Student: The target is an M50 family metallopeptidase from Streptomyces: MSDLRRAAEHEAAHAICAHVLGVRVRAVEVRSNGSGRTYYSREAWGAPRQMAPTTAAGDLWEREFSILPYIDEACSDLRDFERNHGLGALWQAERTARQILTRHRADVLRLADRLEREHFVRFT

The starting binder is a nanobody, numbered sequentially rather than by an antibody scheme: EVQLVESGGGLVQPGRSLTLSCAASGFTLPIYFMGWYRQAPGKQRELVAAILGRLIVYADSVKGRFTISRDNAKNSIYLQMNSLRPEDTALYYCAAGTLDSDSPYWGQGTQVTVSS

In silico complex, binder last:
Amino acid sequence: MSDLRRAAEHEAAHAICAHVLGVRVRAVEVRSNGSGRTYYSREAWGAPRQMAPTTAAGDLWEREFSILPYIDEACSDLRDFERNHGLGALWQAERTARQILTRHRADVLRLADRLEREHFVRFT
Amino acid sequence: EVQLVESGGGLVQPGRSLTLSCAASGFTLPIYFMGWYRQAPGKQRELVAAILGRLIVYADSVKGRFTISRDNAKNSIYLQMNSLRPEDTALYYCAAGTLDSDSPYWGQGTQVTVSS
């Protein structure tokens, strides 16, 4: 299902970017209706340098890395980004996330494959 | 010198409309986002609407009533505000982000007052 796959890739991008930057990911969840969520440790909220690229990574993956057809650019990640970091920081956050996603593309796709099968992945 | 100049504010009755304009000049680097923020007395400044390339974001409180648009030829953005409510009363700021800074540039603001 393309909605499930799109959500899986989106959330996997968040999770892999977080992991690479040293932010603990507790779990990732996706649903058949195209919704999903990445759950971070409590320490993430004190790490804005790491969380800004992480927050930007989902939408960035869909725009620049996914092979799925790009459908619409309305997305809640930008509102979360503004709330937590301010849109002034978005360009640099996306630059950092792009470097990570380029290097770790295979990791994102592997996690997305797992999410598409299992819908919920917990990390210890 | 970088300037953001807002215009179009005023006093209007509830239910009426206003259009805000913001013209950007003096930028030597590409502008990657422009947007409108507002600040009511005693409150924190909040995002109203922004354009980042083709991406548009709105605050929940203005969706369906406000429309942001951009005129690339004039390096300007606009905010069409329909069905205005007293809670839309605020100082409205234009903001623009460039590629080399996390901090946006800010205009001086234009006052919008919605009162019967």

How does it sit?

Tutor: All structures and binding effects here are computed, not measured. The binder's Phe33, Leu47 and Leu52 gather around target Leu87. Its Tyr32 lies against target Gly88 and Trp91 and hydrogen-bonds to the backbone of Leu87 and Gly88. In CDR2, Leu55 meets target Arg63 and Leu78, and Val57 meets target Arg79. In CDR3, Leu99 rests on target Trp91, while Asp102 shares a backbone hydrogen bond with target Ala89. From the framework, Tyr37 hydrogen-bonds to target Glu82, and Asp60 forms a salt bridge with target Arg79, which also has the binder's like-charged Lys63 nearby.

Student: If we make p.Leu52Ile/p.Ser103Glu in the binder, do we lose affinity?

Tutor: Yes, predicted affinity falls sharply. Originally Leu52 touches target Leu87 and Ser103 has no lasting partner; the variant has no reliable placement, and either substitution could be responsible. The parent sequence, meaning the best so far, stays unchanged.

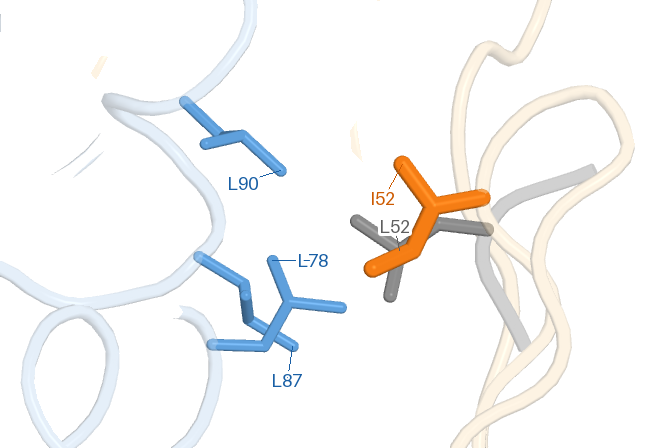
Binder p.Leu52Ile near target Leu78, Leu87 and Leu90, with the old side chain gray, the new one orange and target residues blue. The close-ups each come from a single predicted structure, whose polar contacts are dashed; only those that persist from model to model count as bonds in the text.

Student: With p.Leu52Gln/p.Asp102Ile, does the binder become less sticky?

Tutor: Yes, it is predicted to be far less sticky, with no convincing bound arrangement. Polar glutamine may suit target Leu87 poorly, but the change beside target Ala89 could matter too.

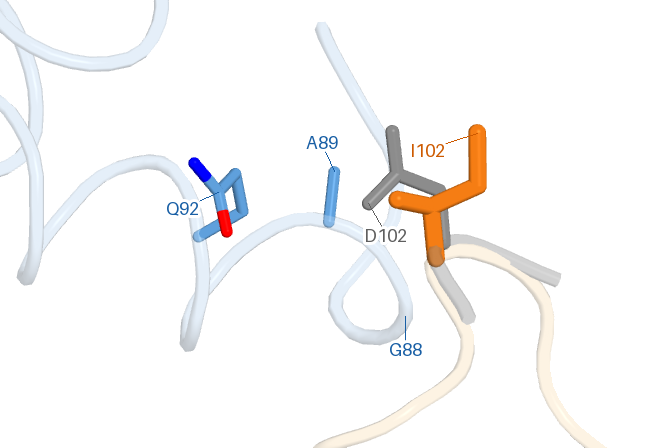
Binder p.Asp102Ile, overlaid on the parent's pose, near target Gly88, Ala89 and Gln92.

Student: What happens to binding with p.Leu55Ile/p.Leu99Arg?

Tutor: It likely goes up. Binder residue 55 trades target Arg63 and Leu78 for Cys75. Arg99 still lies against target Trp91 and adds a backbone hydrogen bond to Gln92. Arginine's flat, charged end often suits aromatic rings, though neither substitution is isolated here. Both enter the parent sequence.

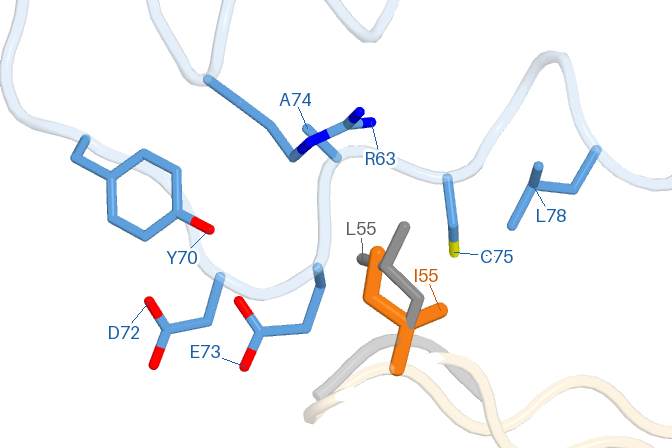
Binder p.Leu55Ile near target Arg63, Cys75 and Leu78.

Student: If we make p.Leu52Ile/p.Arg99Leu, do we lose affinity?

Tutor: Yes, computed affinity drops steeply. The parent's contacts with target Leu87, Trp91 and Gln92 give way to an uncertain placement. Since the starting binder docks with Leu99, suspicion leans toward Ile52, which branches closer to the backbone than leucine.

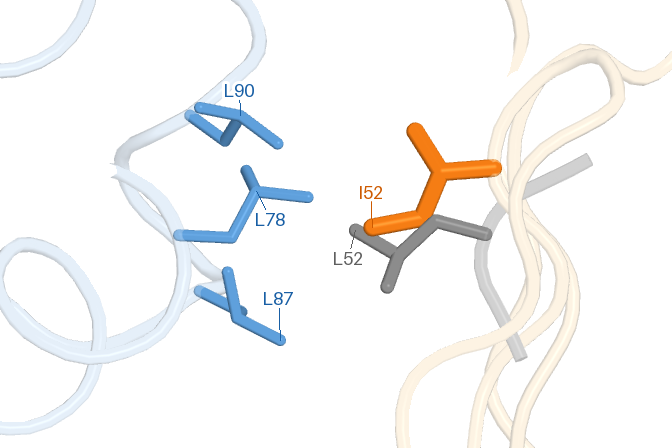
Binder p.Leu52Ile beside target Leu78, Leu87 and Leu90.

Student: Does p.Tyr32Phe/p.Ile55Ser make the binder less sticky?

Tutor: Yes, much less in the prediction, and no clear pose emerges. Phenylalanine lacks tyrosine's hydroxyl for bonding to the target backbone, and serine removes nonpolar bulk beside target Cys75. This round cannot separate those effects.

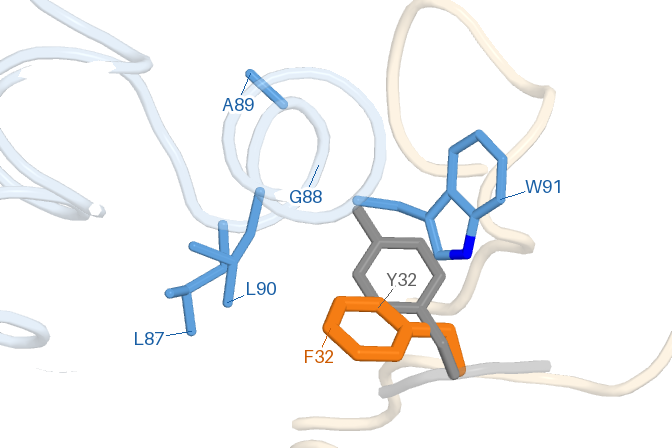
Binder p.Tyr32Phe, overlaid on the parent's pose, near target Leu87, Gly88 and Trp91.

Student: What happens to binding with p.Ile55Ala?

Tutor: It likely goes down a long way. Ile55 reaches target Cys75, whereas the alanine variant cannot be placed reliably. This lone substitution suggests that the position needs a sizeable hydrophobic side chain.

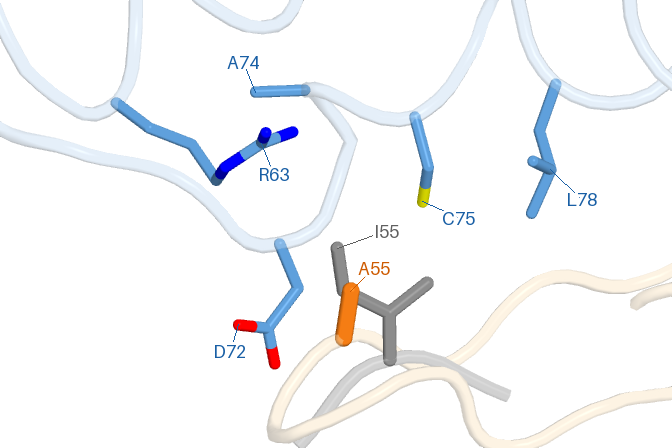
Binder p.Ile55Ala near target Ala74, Cys75 and Leu78.

Student: If we make p.Ala59Gln, do we lose affinity?

Tutor: Yes, predicted affinity falls. Both alanine and glutamine merely graze target Arg79, so the contacts do not explain it.

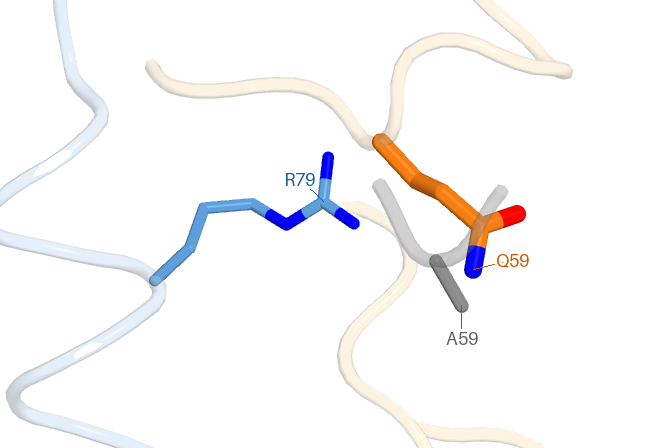
Binder p.Ala59Gln beside target Arg79.

Student: Is the p.Tyr32Leu/p.Ile55Leu variant less sticky?

Tutor: Yes, it is expected to be far less sticky, and its placement is unresolved. The substitutions remove the ring against target Gly88 and Trp91 and reshape the side chain beside Cys75. The starting binder accommodates Leu55, making the lost ring the likelier cause.

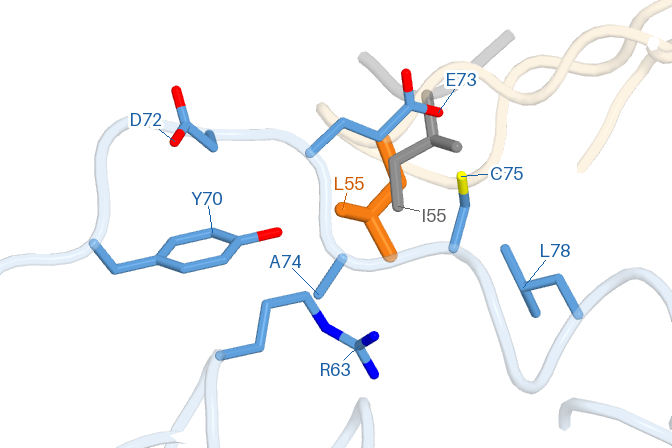
Binder p.Ile55Leu near target Arg63, Cys75 and Leu78.

Student: What happens to binding with p.Tyr32Phe/p.Asp102Glu?

Tutor: It likely goes up. Phe32 gives up tyrosine's hydrogen bonds but stays against target Gly88 and Trp91, suggesting that the ring matters more than the hydroxyl. The longer Glu102 keeps the backbone bond with target Ala89 and also reaches Gln92. The gain belongs to the pair, and both are carried forward.

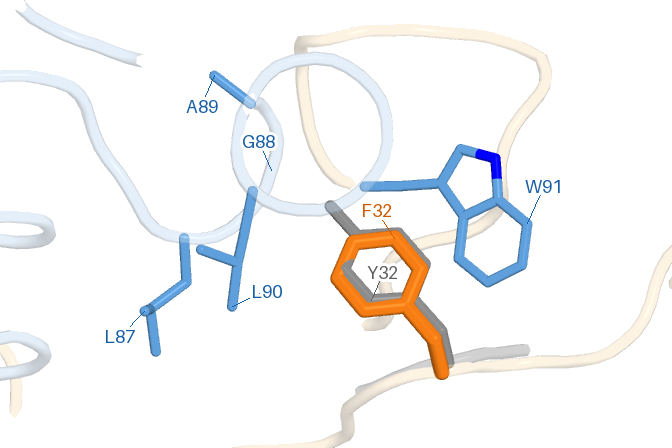
Binder p.Tyr32Phe near target Leu87, Gly88 and Trp91.

Student: If we make p.Phe33Tyr/p.Arg99Leu, do we lose affinity?

Tutor: Yes, modelled affinity falls greatly, leaving no dependable pose. Tyrosine adds a hydroxyl to the ring touching nonpolar target Leu87, while leucine replaces the arginine on target Trp91. Either might hurt.

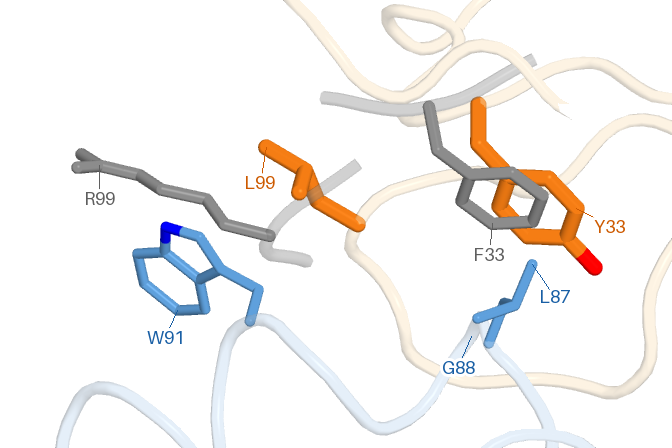
Binder p.Phe33Tyr/p.Arg99Leu near target Leu87, Gly88 and Trp91.

Student: With p.Val57Leu, does the binder become less sticky?

Tutor: No, it is predicted to become stickier. In the current parent, Val57 touches target Leu78, and leucine keeps that partner. Its extra carbon plausibly makes the hydrophobic fit snugger. Leu57 joins the parent sequence.

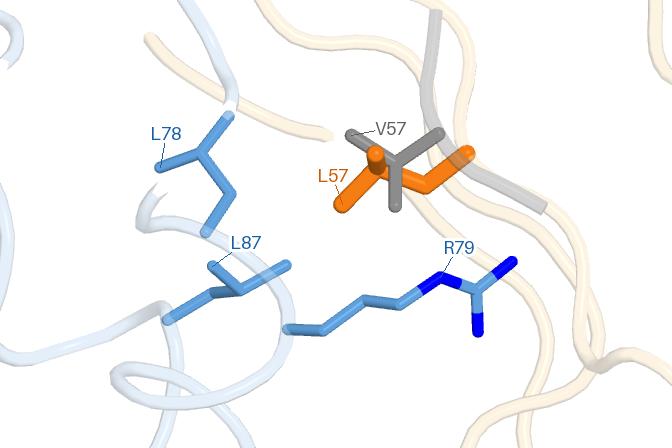
Binder p.Val57Leu near target Leu78, Arg79 and Leu87.

Student: What happens to binding with p.Leu52Gln/p.Leu57Ile?

Tutor: It likely goes down sharply. The two leucines meet target Leu87 and Leu78, but their replacements yield no trustworthy arrangement. Added polarity, altered branching or both may spoil this nonpolar patch.

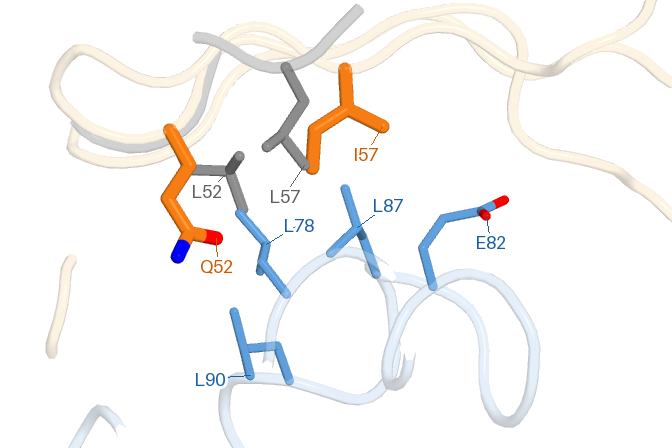
Binder p.Leu52Gln/p.Leu57Ile near target Leu78, Glu82, Leu87 and Leu90.

Student: If we make p.Leu52Met, do we lose affinity?

Tutor: Yes, predicted affinity falls. Methionine contacts target Leu78 and Leu90 instead of Leu87. Hydrophobicity alone seems insufficient here, and a preference for leucine's shape would also fit the isoleucine and glutamine rounds.

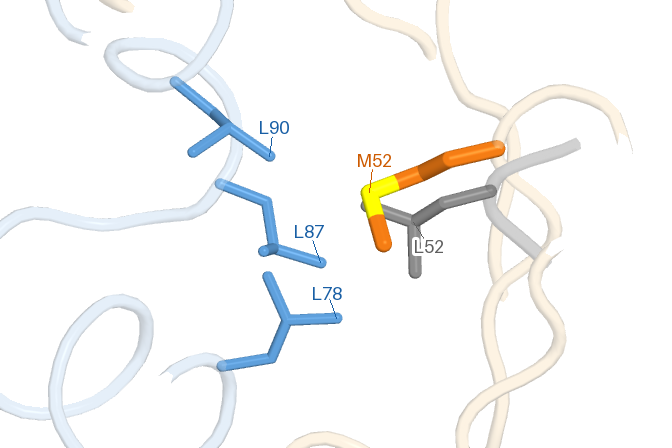
Binder p.Leu52Met near target Leu78, Leu87 and Leu90.

Student: Does p.Ala59Tyr make the binder less sticky?

Tutor: No, it is predicted to be about equally sticky. Neither residue holds a lasting contact with the target, so the ring apparently adds nothing. The parent sequence keeps Ala59.

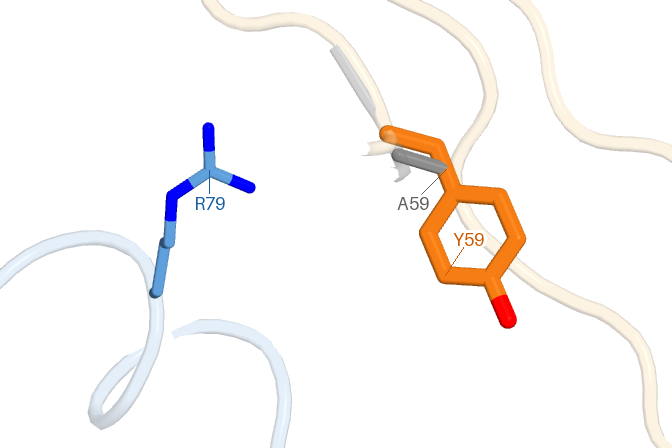
Binder p.Ala59Tyr with target Arg79.

Student: What happens to binding with p.Arg99Tyr?

Tutor: It likely goes down. Tyrosine still rests on target Trp91, but the backbone hydrogen bond to Gln92 disappears, as does the one between binder Glu102 and target Ala89. Arginine may help seat the whole loop.

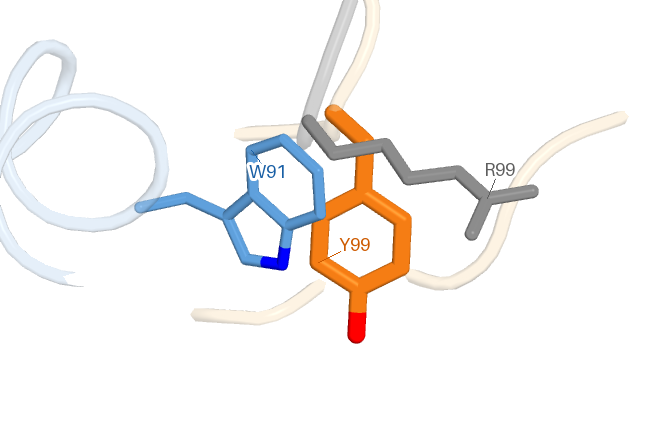
Binder p.Arg99Tyr beside target Trp91.

Student: If we make p.Asp100Ser, do we lose affinity?

Tutor: Yes, computed affinity falls. Asp100 only brushes target Gln92, and serine has no consistent partner. Binder Glu102 also loses touch with Gln92, so aspartate may act indirectly by shaping CDR3.

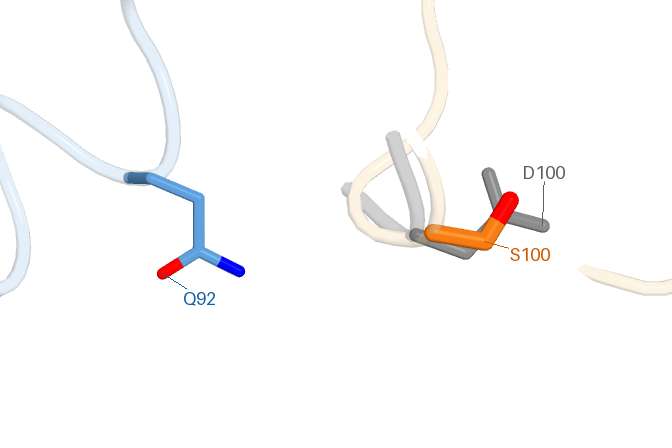
Binder p.Asp100Ser with target Gln92.

Student: Is the p.Arg99Leu/p.Glu102Asp variant less sticky?

Tutor: Yes, less sticky by prediction. Contacts with target Trp91 and Ala89 survive, and binder Ile55 picks up target Arg63, but both substituted positions let go of target Gln92. That loss may explain the decline, though each substitution's share is unknown.

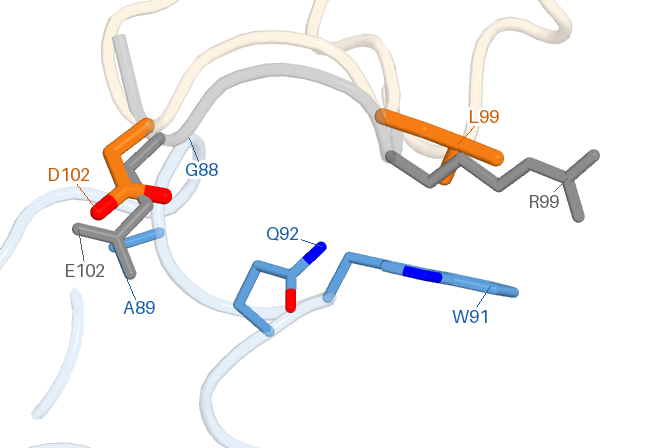
Binder p.Arg99Leu/p.Glu102Asp near target Ala89, Trp91 and Gln92.

Student: Which design comes out best?

Tutor: The one carrying p.Tyr32Phe/p.Leu55Ile/p.Val57Leu/p.Leu99Arg/p.Asp102Glu. It is predicted to bind far better than the start, with moderate confidence in its interface. Its sequence is: EVQLVESGGGLVQPGRSLTLSCAASGFTLPIFFMGWYRQAPGKQRELVAAILGRIILYADSVKGRFTISRDNAKNSIYLQMNSLRPEDTALYYCAAGTRDSESPYWGQGTQVTVSS

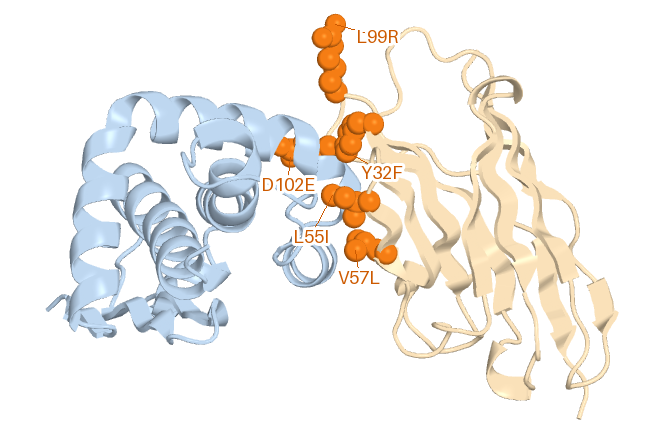
The final complex, with the target pale blue, the binder pale orange and side chains that differ from the start as orange spheres.

Student: So what does this target want from a binder?

Tutor: The predictions favor closely fitted nonpolar side chains against its helical surface: binder Phe33 and Leu52 on target Leu87, Leu57 on target Leu78, and an aromatic ring at binder position 32 against target Gly88 and Trp91. Binder position 55 appears to need bulk such as isoleucine's, although its partner shifts, ending at target Glu73.

In CDR3 they favor Arg99 and Glu102, which together engage target Ala89, Trp91 and Gln92, with Asp100 retained. The framework links from Tyr37 to target Glu82 and from Asp60 to target Arg79 persist, but no round tests them.

The predictions discourage shrinking binder residue 55 or replacing Leu52, Arg99 or Asp100. Less certainly, since these changes come only in pairs, they also discourage removing the ring at 32 or adding a hydroxyl at 33. The larger side chains tried at 59 bring no predicted benefit.